Minibinder design against a minor tail protein from Phycisphaerae bacterium

Target sequence: MANATKVSGTEVQASMIGLDVYMVQIVLGGTESQPVTLDTGFRSVAHVQATWADADIDAGAPIVTVSSGGVLSIESTADITGSGNSVWVLVFGYRG

Starting binder sequence: SEYYKEILKLAKSGDFKAANKLMNEALKKAEKGEFSREELEKIFLAMVEVDVIYSEKKGGKISKSNFEILKKFLELLKNQ

Modelled complex:
């Protein structure tokens, strides 16, 4: 699995009472490099959401799996051609 | 404030346009500093739940306008 390529300037982190939040846009282009791995820096993940950044993509949301601790595995449900397709990933968890 | 309750109520009833309008109103008030940290967190979590409800009702699709509001709200939480 290849490490996810993050879109520059899109990372957001916040700490709430009892919950940490991380959001980033990653590249998910073509089927040859999937799934991709995203290390959130969390000890554990409570919830994750992913959505295509381009509103014109009419495919189901990407599949996100928590592999180990705070590491996510992300892959497309459809054959999305073209480099530069990107995904917003929103993660709730605990950094410890 | 009851923003988080009303936002959820509208989304659960399927009125996503009204929920989006109320989310944007909450964002504008939050930008003016009108909410406590605790209320900001409740509103943010409600906005996340709206995205979940929308996706469930729309076959896995995401409302881009709702997600943009959510991103802006997260930036406010980061800066407090």
């Amino acid at each position: 699995m290849a490490n996810a390529t993050k879109v520059s300037g899109t990372e957001v982190q916040a700490s709430m009472i009892g919950l940490d939040v991380y959001m980033v846009q990653i590249v998910l282009g073509g089927t040859e490099s999937q799934p991709v791995t995203l290390d959130t820096g969390f000890r554990s993940v409570a919830h994750v959401q992913a959505t295509w950044a381009d509103a014109d993509i009419d495919a189901g949301a990407p599949i996100v799996t928590v592999s180990s601790g705070g590491v996510l595995s992300i892959e497309s449900t459809a054959d999305i051609t073209g480099s530069g397709n990107s995904v917003w990933v929103l993660v709730f968890g605990y950094r410890g | 404030s009851e923003y988080y309750k009303e936002i959820l109520k509208l989304a659960k009833s399927g009125d996503f346009k009204a929920a989006n309008k109320l989310m944007n109103e909450a964002l504008k008030k939050a930008e003016k500093g009108e909410f406590s940290r605790e209320e900001l967190e409740k509103i943010f979590l409600a906005m996340v739940e709206v995205d979940v409800i929308y996706s469930e009702k729309k076959g896995g699709k995401i409302s881009k306008s709702n997600f943009e509001i959510l991103k802006k709200f997260l930036e406010l939480l980061k800066n407090q």

All structures and changes in binding described here were computed, and none was measured in an experiment.

Design 1. Glu41Ser and Phe67Leu together ranked worse than the starting binder. Glu41, in the binder's third helix, had touched target Met16 and hydrogen-bonded to the backbone of Ile17. Phe67, in the fourth helix, had rested against target Met23, Thr51 and Trp88. Both replacements were smaller, but the new complex could not be modelled reliably, and neither could be blamed alone.

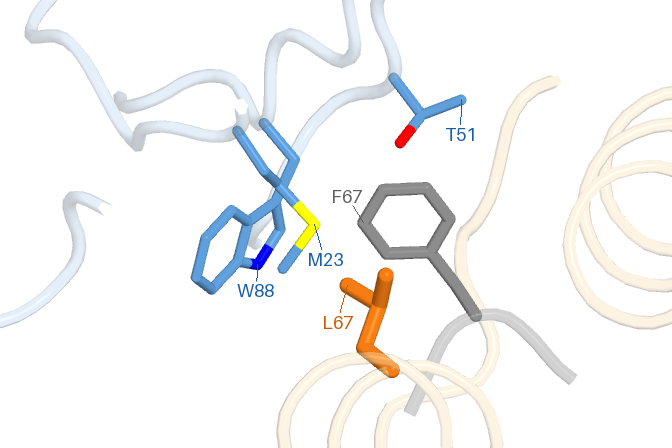
Phe67Leu near target Met23, Thr51 and Trp88, with the old side chain gray, the new one orange and target residues blue. The close-ups each come from a single predicted structure, whose polar contacts are dashed; only those that persist from model to model count as bonds in the text.

Design 2. Glu41Leu with Lys78Ser also gave a poorer predicted binder. A leucine side chain cannot form the hydrogen bond that Glu41 made to target Ile17, and serine is much shorter than the fourth-helix lysine that had reached target Val12. Either change could have mattered, since the binder's placement was too uncertain to show new contacts.

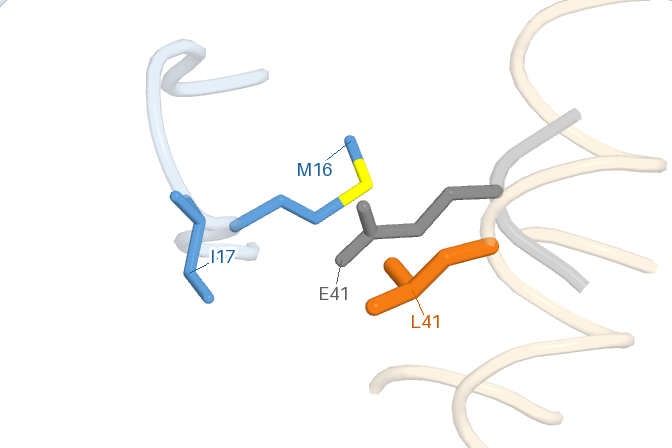
Glu41Leu beside target Met16 and Ile17.

Design 3. Glu41Ala, on its own, was predicted to weaken binding. Again no dependable arrangement of the two proteins emerged. Alanine lacks both the carboxylate that bonded to target Ile17 and most of the chain that lay against Met16, so the glutamate probably helped hold the starting binder in place.

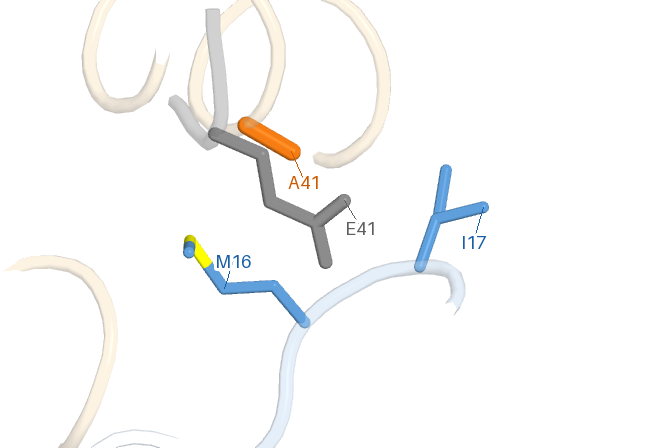
Glu41Ala with target Met16 and Ile17.

Design 4. Lys71Gln ranked better and became the working design. Like the lysine, this fourth-helix glutamine lay against target Met23 and Trp88, and a neutral amide may have suited that largely nonpolar surface better than a positive charge. Nearby, binder Lys64, Phe67 and Leu70 gained contacts with target Ala53, Leu90 and Met23, respectively. The improvement came even though binder Glu41 lost its hydrogen bond in this model.

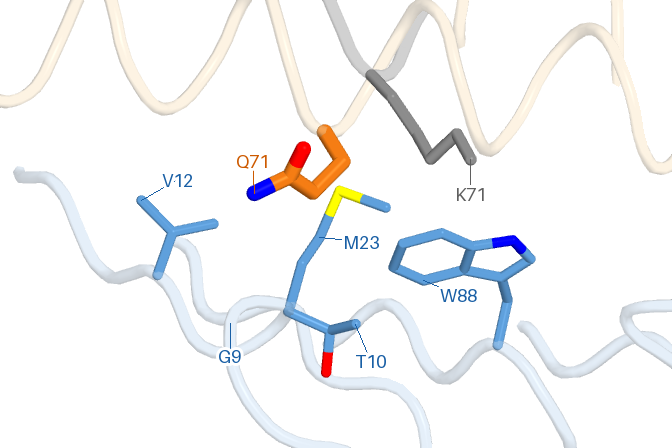
Lys71Gln among target Gly9, Thr10, Val12, Met23 and Trp88.

Design 5. Ser55Gln combined with Phe67Gln was a poorer predicted binder than the working design. Ser55, in the third helix, had made no lasting contact, whereas the Phe67 ring had covered target Met23, Gln49, Thr51, Trp88 and Leu90. Putting a polar amide on that patch was the likelier cause, although the substitutions came as a pair and the resulting model was too uncertain to interpret.

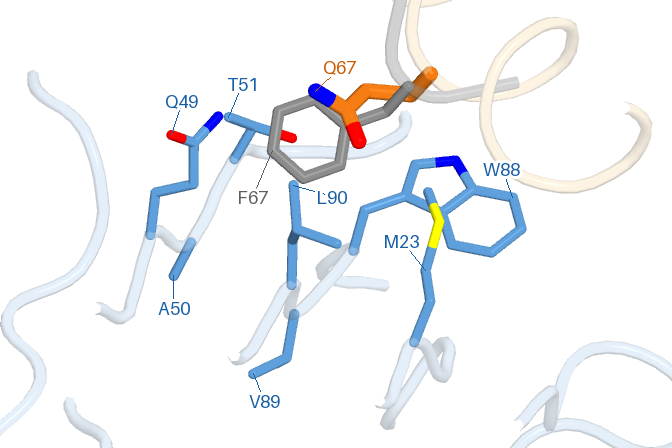
Phe67Gln with target Met23, Gln49, Ala50, Thr51, Trp88, Val89 and Leu90.

Design 6. Ser55Gln paired with Gly59Pro was predicted to strengthen binding, and both were carried forward. Unlike serine, the longer Gln55 reached the target, hydrogen-bonding to the backbone of Ala50. Pro59, in the loop between the third and fourth helices, only grazed target Asp58 and Gly60, but may have stiffened a loop that glycine had left flexible.

The neighboring contacts shifted as well. Binder Gly60 formed a backbone hydrogen bond with target Ile57, binder Lys61 met target Asp56, and binder Ile62 moved from target Thr51 to Trp52. Binder Lys64 and Lys78 lost touch with target Ala53 and Val12. The credit belonged to the pair, though its success added to the suspicion that Phe67Gln had harmed design 5.

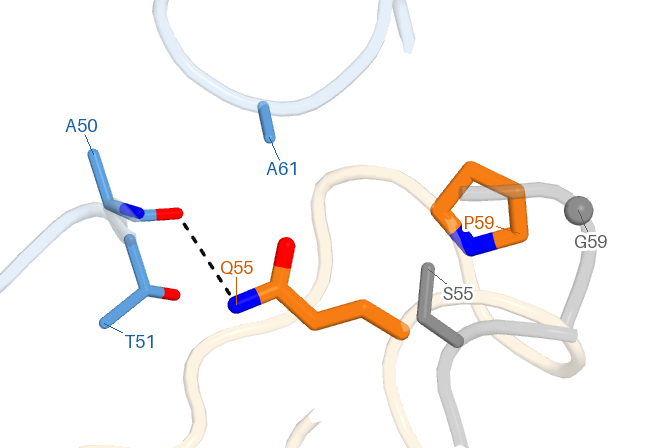
Ser55Gln and Gly59Pro, shown with target Ala50, Thr51 and Ala61.

Design 7. Glu75Lys left the ranking essentially unchanged and was not kept. Both side chains lay against target Val12 from the fourth helix. Since reversing the charge mattered so little, the contact probably relied on the hydrocarbon stretch that glutamate and lysine share.

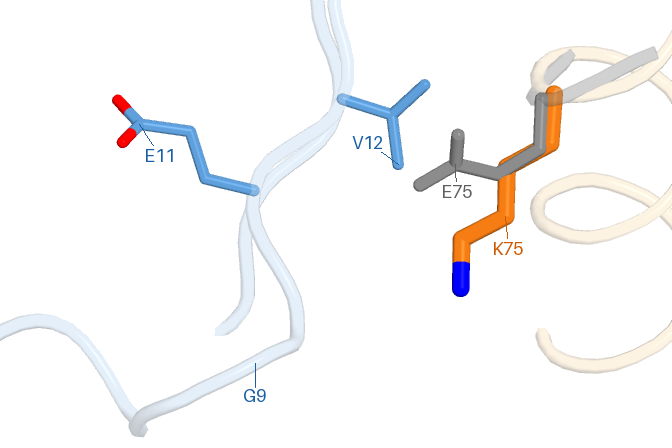
Glu75Lys near target Gly9, Glu11 and Val12.

Design 8. Arg37Met and Val52Phe, both in the third helix, ranked worse. Arg37 had hydrogen-bonded to the backbone of target Ser15, while methionine made no consistent contact. Val52 had only brushed target Gln49, and the larger phenylalanine pressed against both His47 and Gln49. The added contact did not rescue the pair, which may have suffered from the lost hydrogen bond, a bulky ring on polar residues, or both.

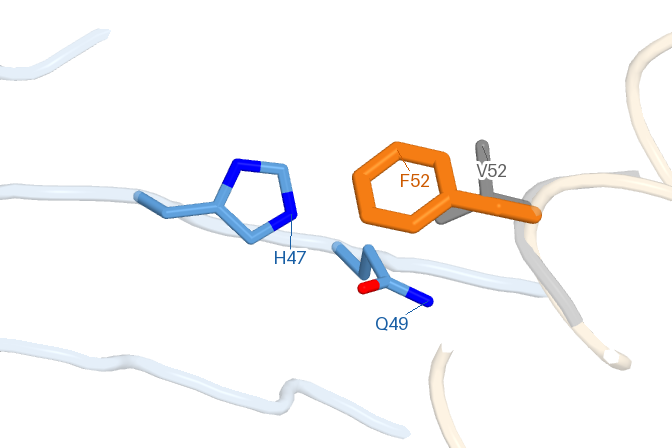
Val52Phe next to target His47 and Gln49.

Design 9. Glu41Val with Asp51Asn was predicted to weaken binding. The direct contacts of these third-helix positions changed little: valine still touched target Met16, and asparagine kept the hydrogen bond to target Gln49. The binder's loop, however, lost the contacts with target Trp52, Asp56 and Ile57 gained in design 6, and met Thr51 and Ala61 instead. That shift, or the removal of two negative charges, may have been responsible, but the substitutions could not be separated.

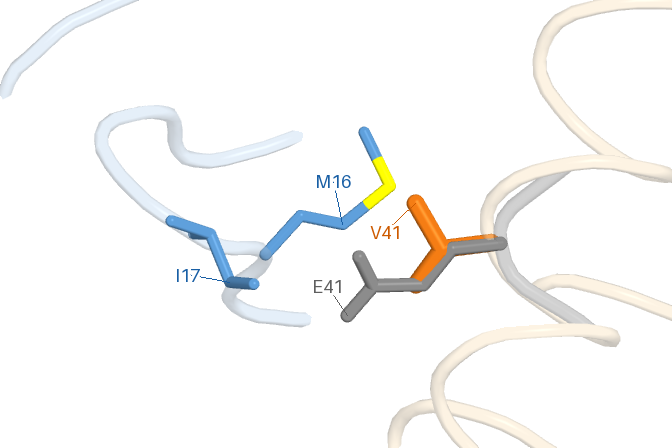
Glu41Val alongside target Met16 and Ile17.

Design 10. Gln55Met and Pro59Ala made a poorer predicted binder. Methionine could not replace the glutamine's hydrogen bond to the backbone of target Ala50, and only skimmed Ala50 and Ala61. Alanine lost the proline's light touch on target Asp58 and Gly60. The loop's contacts with target Trp52, Asp56 and Ile57 disappeared too, suggesting that Gln55, Pro59 or both had held it in position.

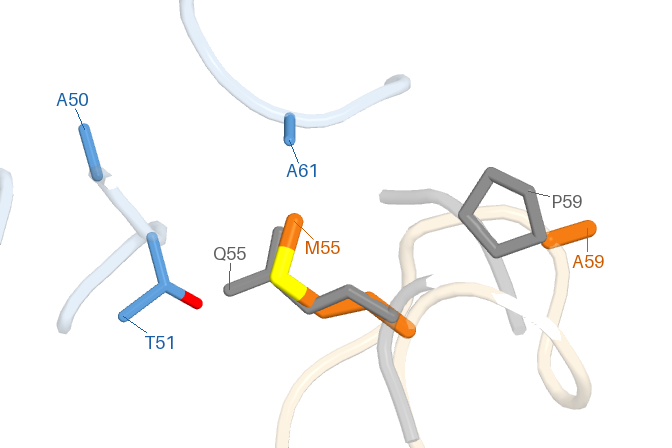
Gln55Met and Pro59Ala, shown with target Ala50, Thr51 and Ala61.

Design 11. Val48Ala together with Ile62Pro ranked better, giving a new working design. In the third helix, Val48 had touched target Leu90 and Phe92. Alanine kept only the Phe92 contact, but its backbone formed a hydrogen bond to target Gln49, and binder Asp51 gained one to target Thr51. A smaller side chain may have let the helix settle closer.

In the loop, Pro62 stayed against target Asp54, Ala55 and Asp56, giving up the isoleucine's contact with Trp52 and its backbone hydrogen bond to Asp56. Added rigidity may have compensated. Binder Phe44 and Phe67 also lost contact with target Met16 and Leu90, respectively. Neither substitution was tested alone, so the gain belonged to the pair.

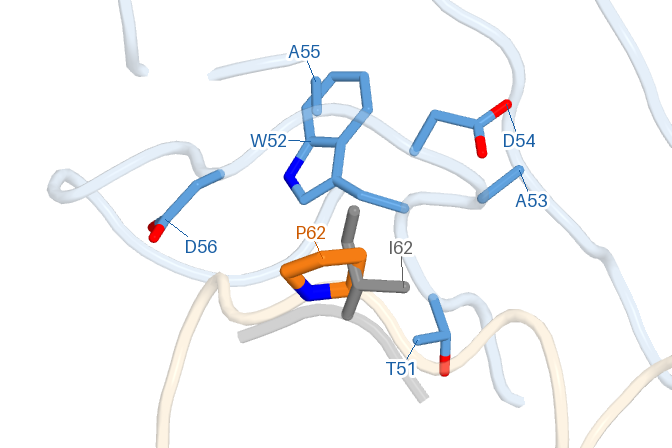
Ile62Pro beside target Thr51, Trp52, Ala53, Asp54, Ala55 and Asp56.

Design 12. Glu41Leu, this time alone, ranked far worse. In the working design, Glu41 once again hydrogen-bonded to the backbone of target Ile17. Leucine kept the contact with target Met16 but could not make that bond, and binder Leu45 lost its own contact with Met16. Nonpolar contact was evidently not enough here. Because the bond had come and gone in earlier models, the glutamate's charge or shape may also have counted.

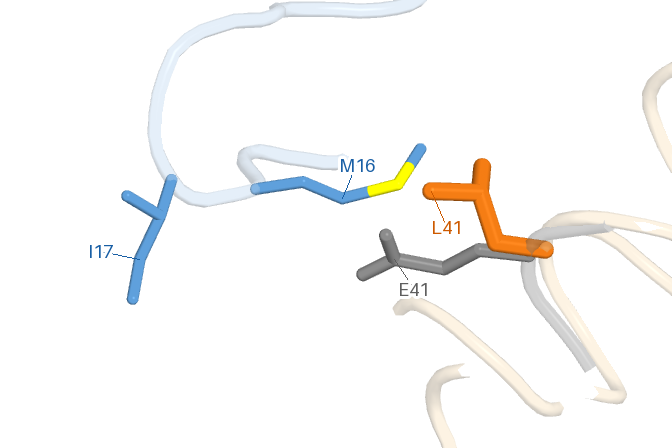
Glu41Leu near target Met16 and Ile17.

Design 13. Asn20Ile made no real difference to the ranking and was set aside. The position lay in the second helix, where neither side chain engaged the target. Binder Phe44 picked up a contact with target Leu90, without any predicted benefit.

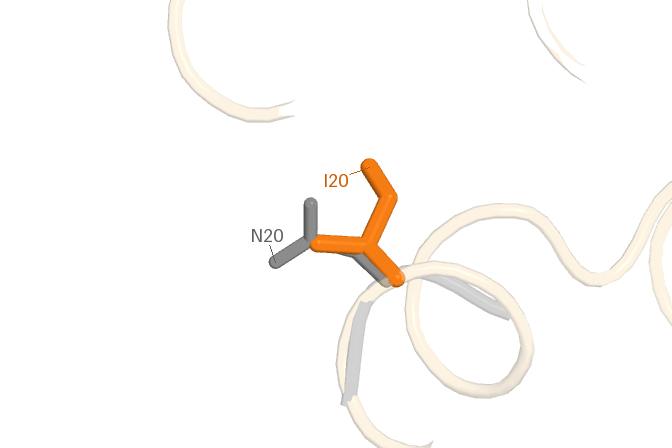
Asn20Ile, with no target residue close enough to be drawn.

Design 14. Ser65Glu and Phe67Gln, both in the fourth helix, were predicted to weaken binding. Position 65 stayed clear of the target. Gln67 hydrogen-bonded to target Thr51 and the backbone of Trp52 and still touched Trp88, but lacked the ring's contact with Met23. Elsewhere, binder Glu41 and Phe44 gained contacts, while binder Ala48, Asp51 and Gly60 lost their links to target Phe92, Gln49 and Ile57, respectively. The new hydrogen bonds probably failed to repay the loss of aromatic packing, though Glu65 may have contributed.

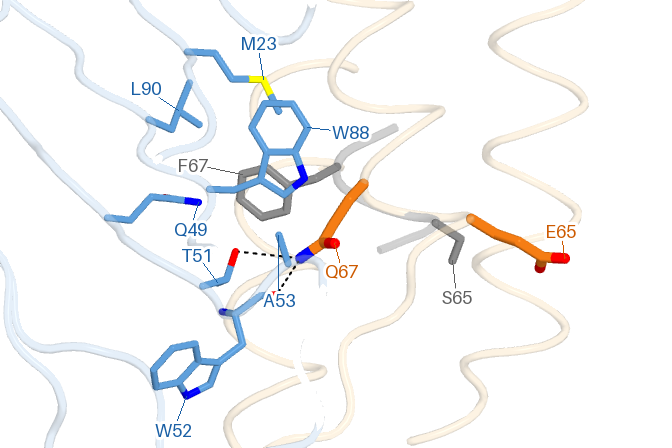
Ser65Glu and Phe67Gln with target Met23, Gln49, Thr51, Trp52, Ala53, Trp88 and Leu90.

Design 15. Leu70Ile ranked about level with the working design, which was retained. Both isomers sat against target Met23 from the fourth helix, and binder Asp51 gained some packing against target Thr51. The site seemed to accept either shape of nonpolar side chain.

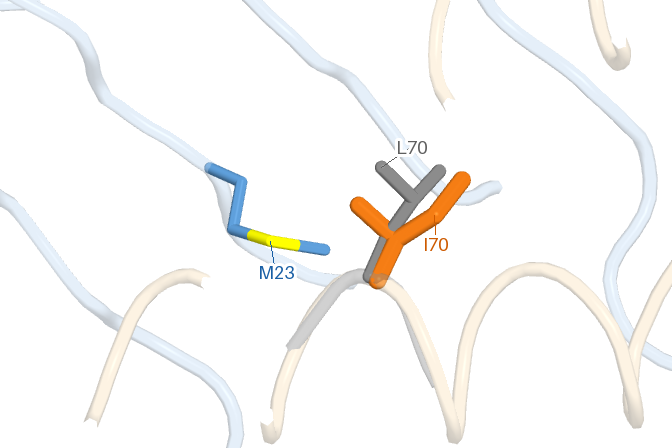
Leu70Ile next to target Met23.

Design 16. Ala48Glu was a far poorer predicted binder. Glutamate hydrogen-bonded to target His47 and touched Leu90 as well as Phe92, while binder Phe44 regained target Met16. However, the backbone hydrogen bond from position 48 to target Gln49 was gone. A long, charged side chain probably crowded this site and paid a penalty for shedding water beside nonpolar residues, outweighing the added contacts.

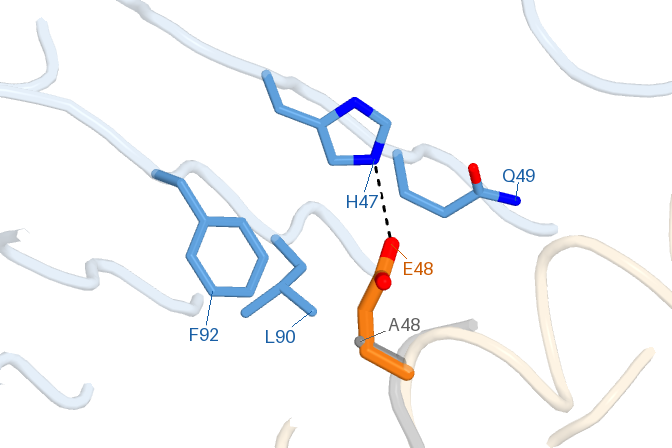
Ala48Glu among target His47, Gln49, Leu90 and Phe92.

Design 11 was the best overall and ranked far better than the starting binder, with a confidently predicted interface. It carried Val48Ala, Ser55Gln, Gly59Pro, Ile62Pro and Lys71Gln.

Final binder sequence: SEYYKEILKLAKSGDFKAANKLMNEALKKAEKGEFSREELEKIFLAMAEVDVIYQEKKPGKPSKSNFEILQKFLELLKNQ

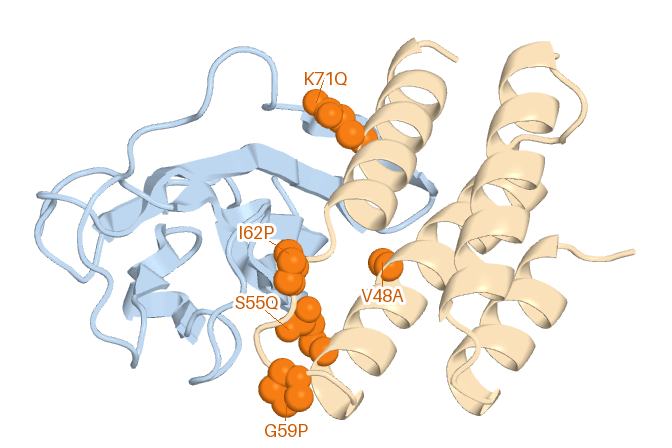
The whole final complex, with the target pale blue, the binder pale orange and the side chains that differ from the start as orange spheres.

For this target, the predictions favored nonpolar side chains from the third and fourth helices laid across the target's strands. In the final model, binder Phe44, Leu45 and Ala48 gathered around target Phe92, while binder Phe67, Leu70 and Leu74 covered target Met23, with Phe67 also reaching Trp88. Position 48 did best with a small residue, and every design that replaced the ring at 67 ranked worse, although always with a second substitution.

Polar groups were favored where they could meet the target's backbone or polar side chains. Binder Arg37 bonded to target Ser15, and binder Glu41, for which no tested replacement did as well, bonded to target Ile17. Binder Asp51 engaged target Gln49 and Thr51. Neutral Gln71 was preferred to lysine, and in the final model it reached the backbone of target Gly9 and Thr10. Glutamine at binder position 55 and prolines at 59 and 62, each introduced as part of a pair, accompanied a loop that followed target residues 52 to 57, with binder Lys61 and Lys64 forming salt bridges to target Asp56 and Asp54.

Positions 20, 70 and 75 tolerated the substitutions tried without gaining from them. The predictions argued most strongly against leucine at 41 and glutamate at 48, and more tentatively against giving up Arg37 or Phe67, or adding bulk at 52.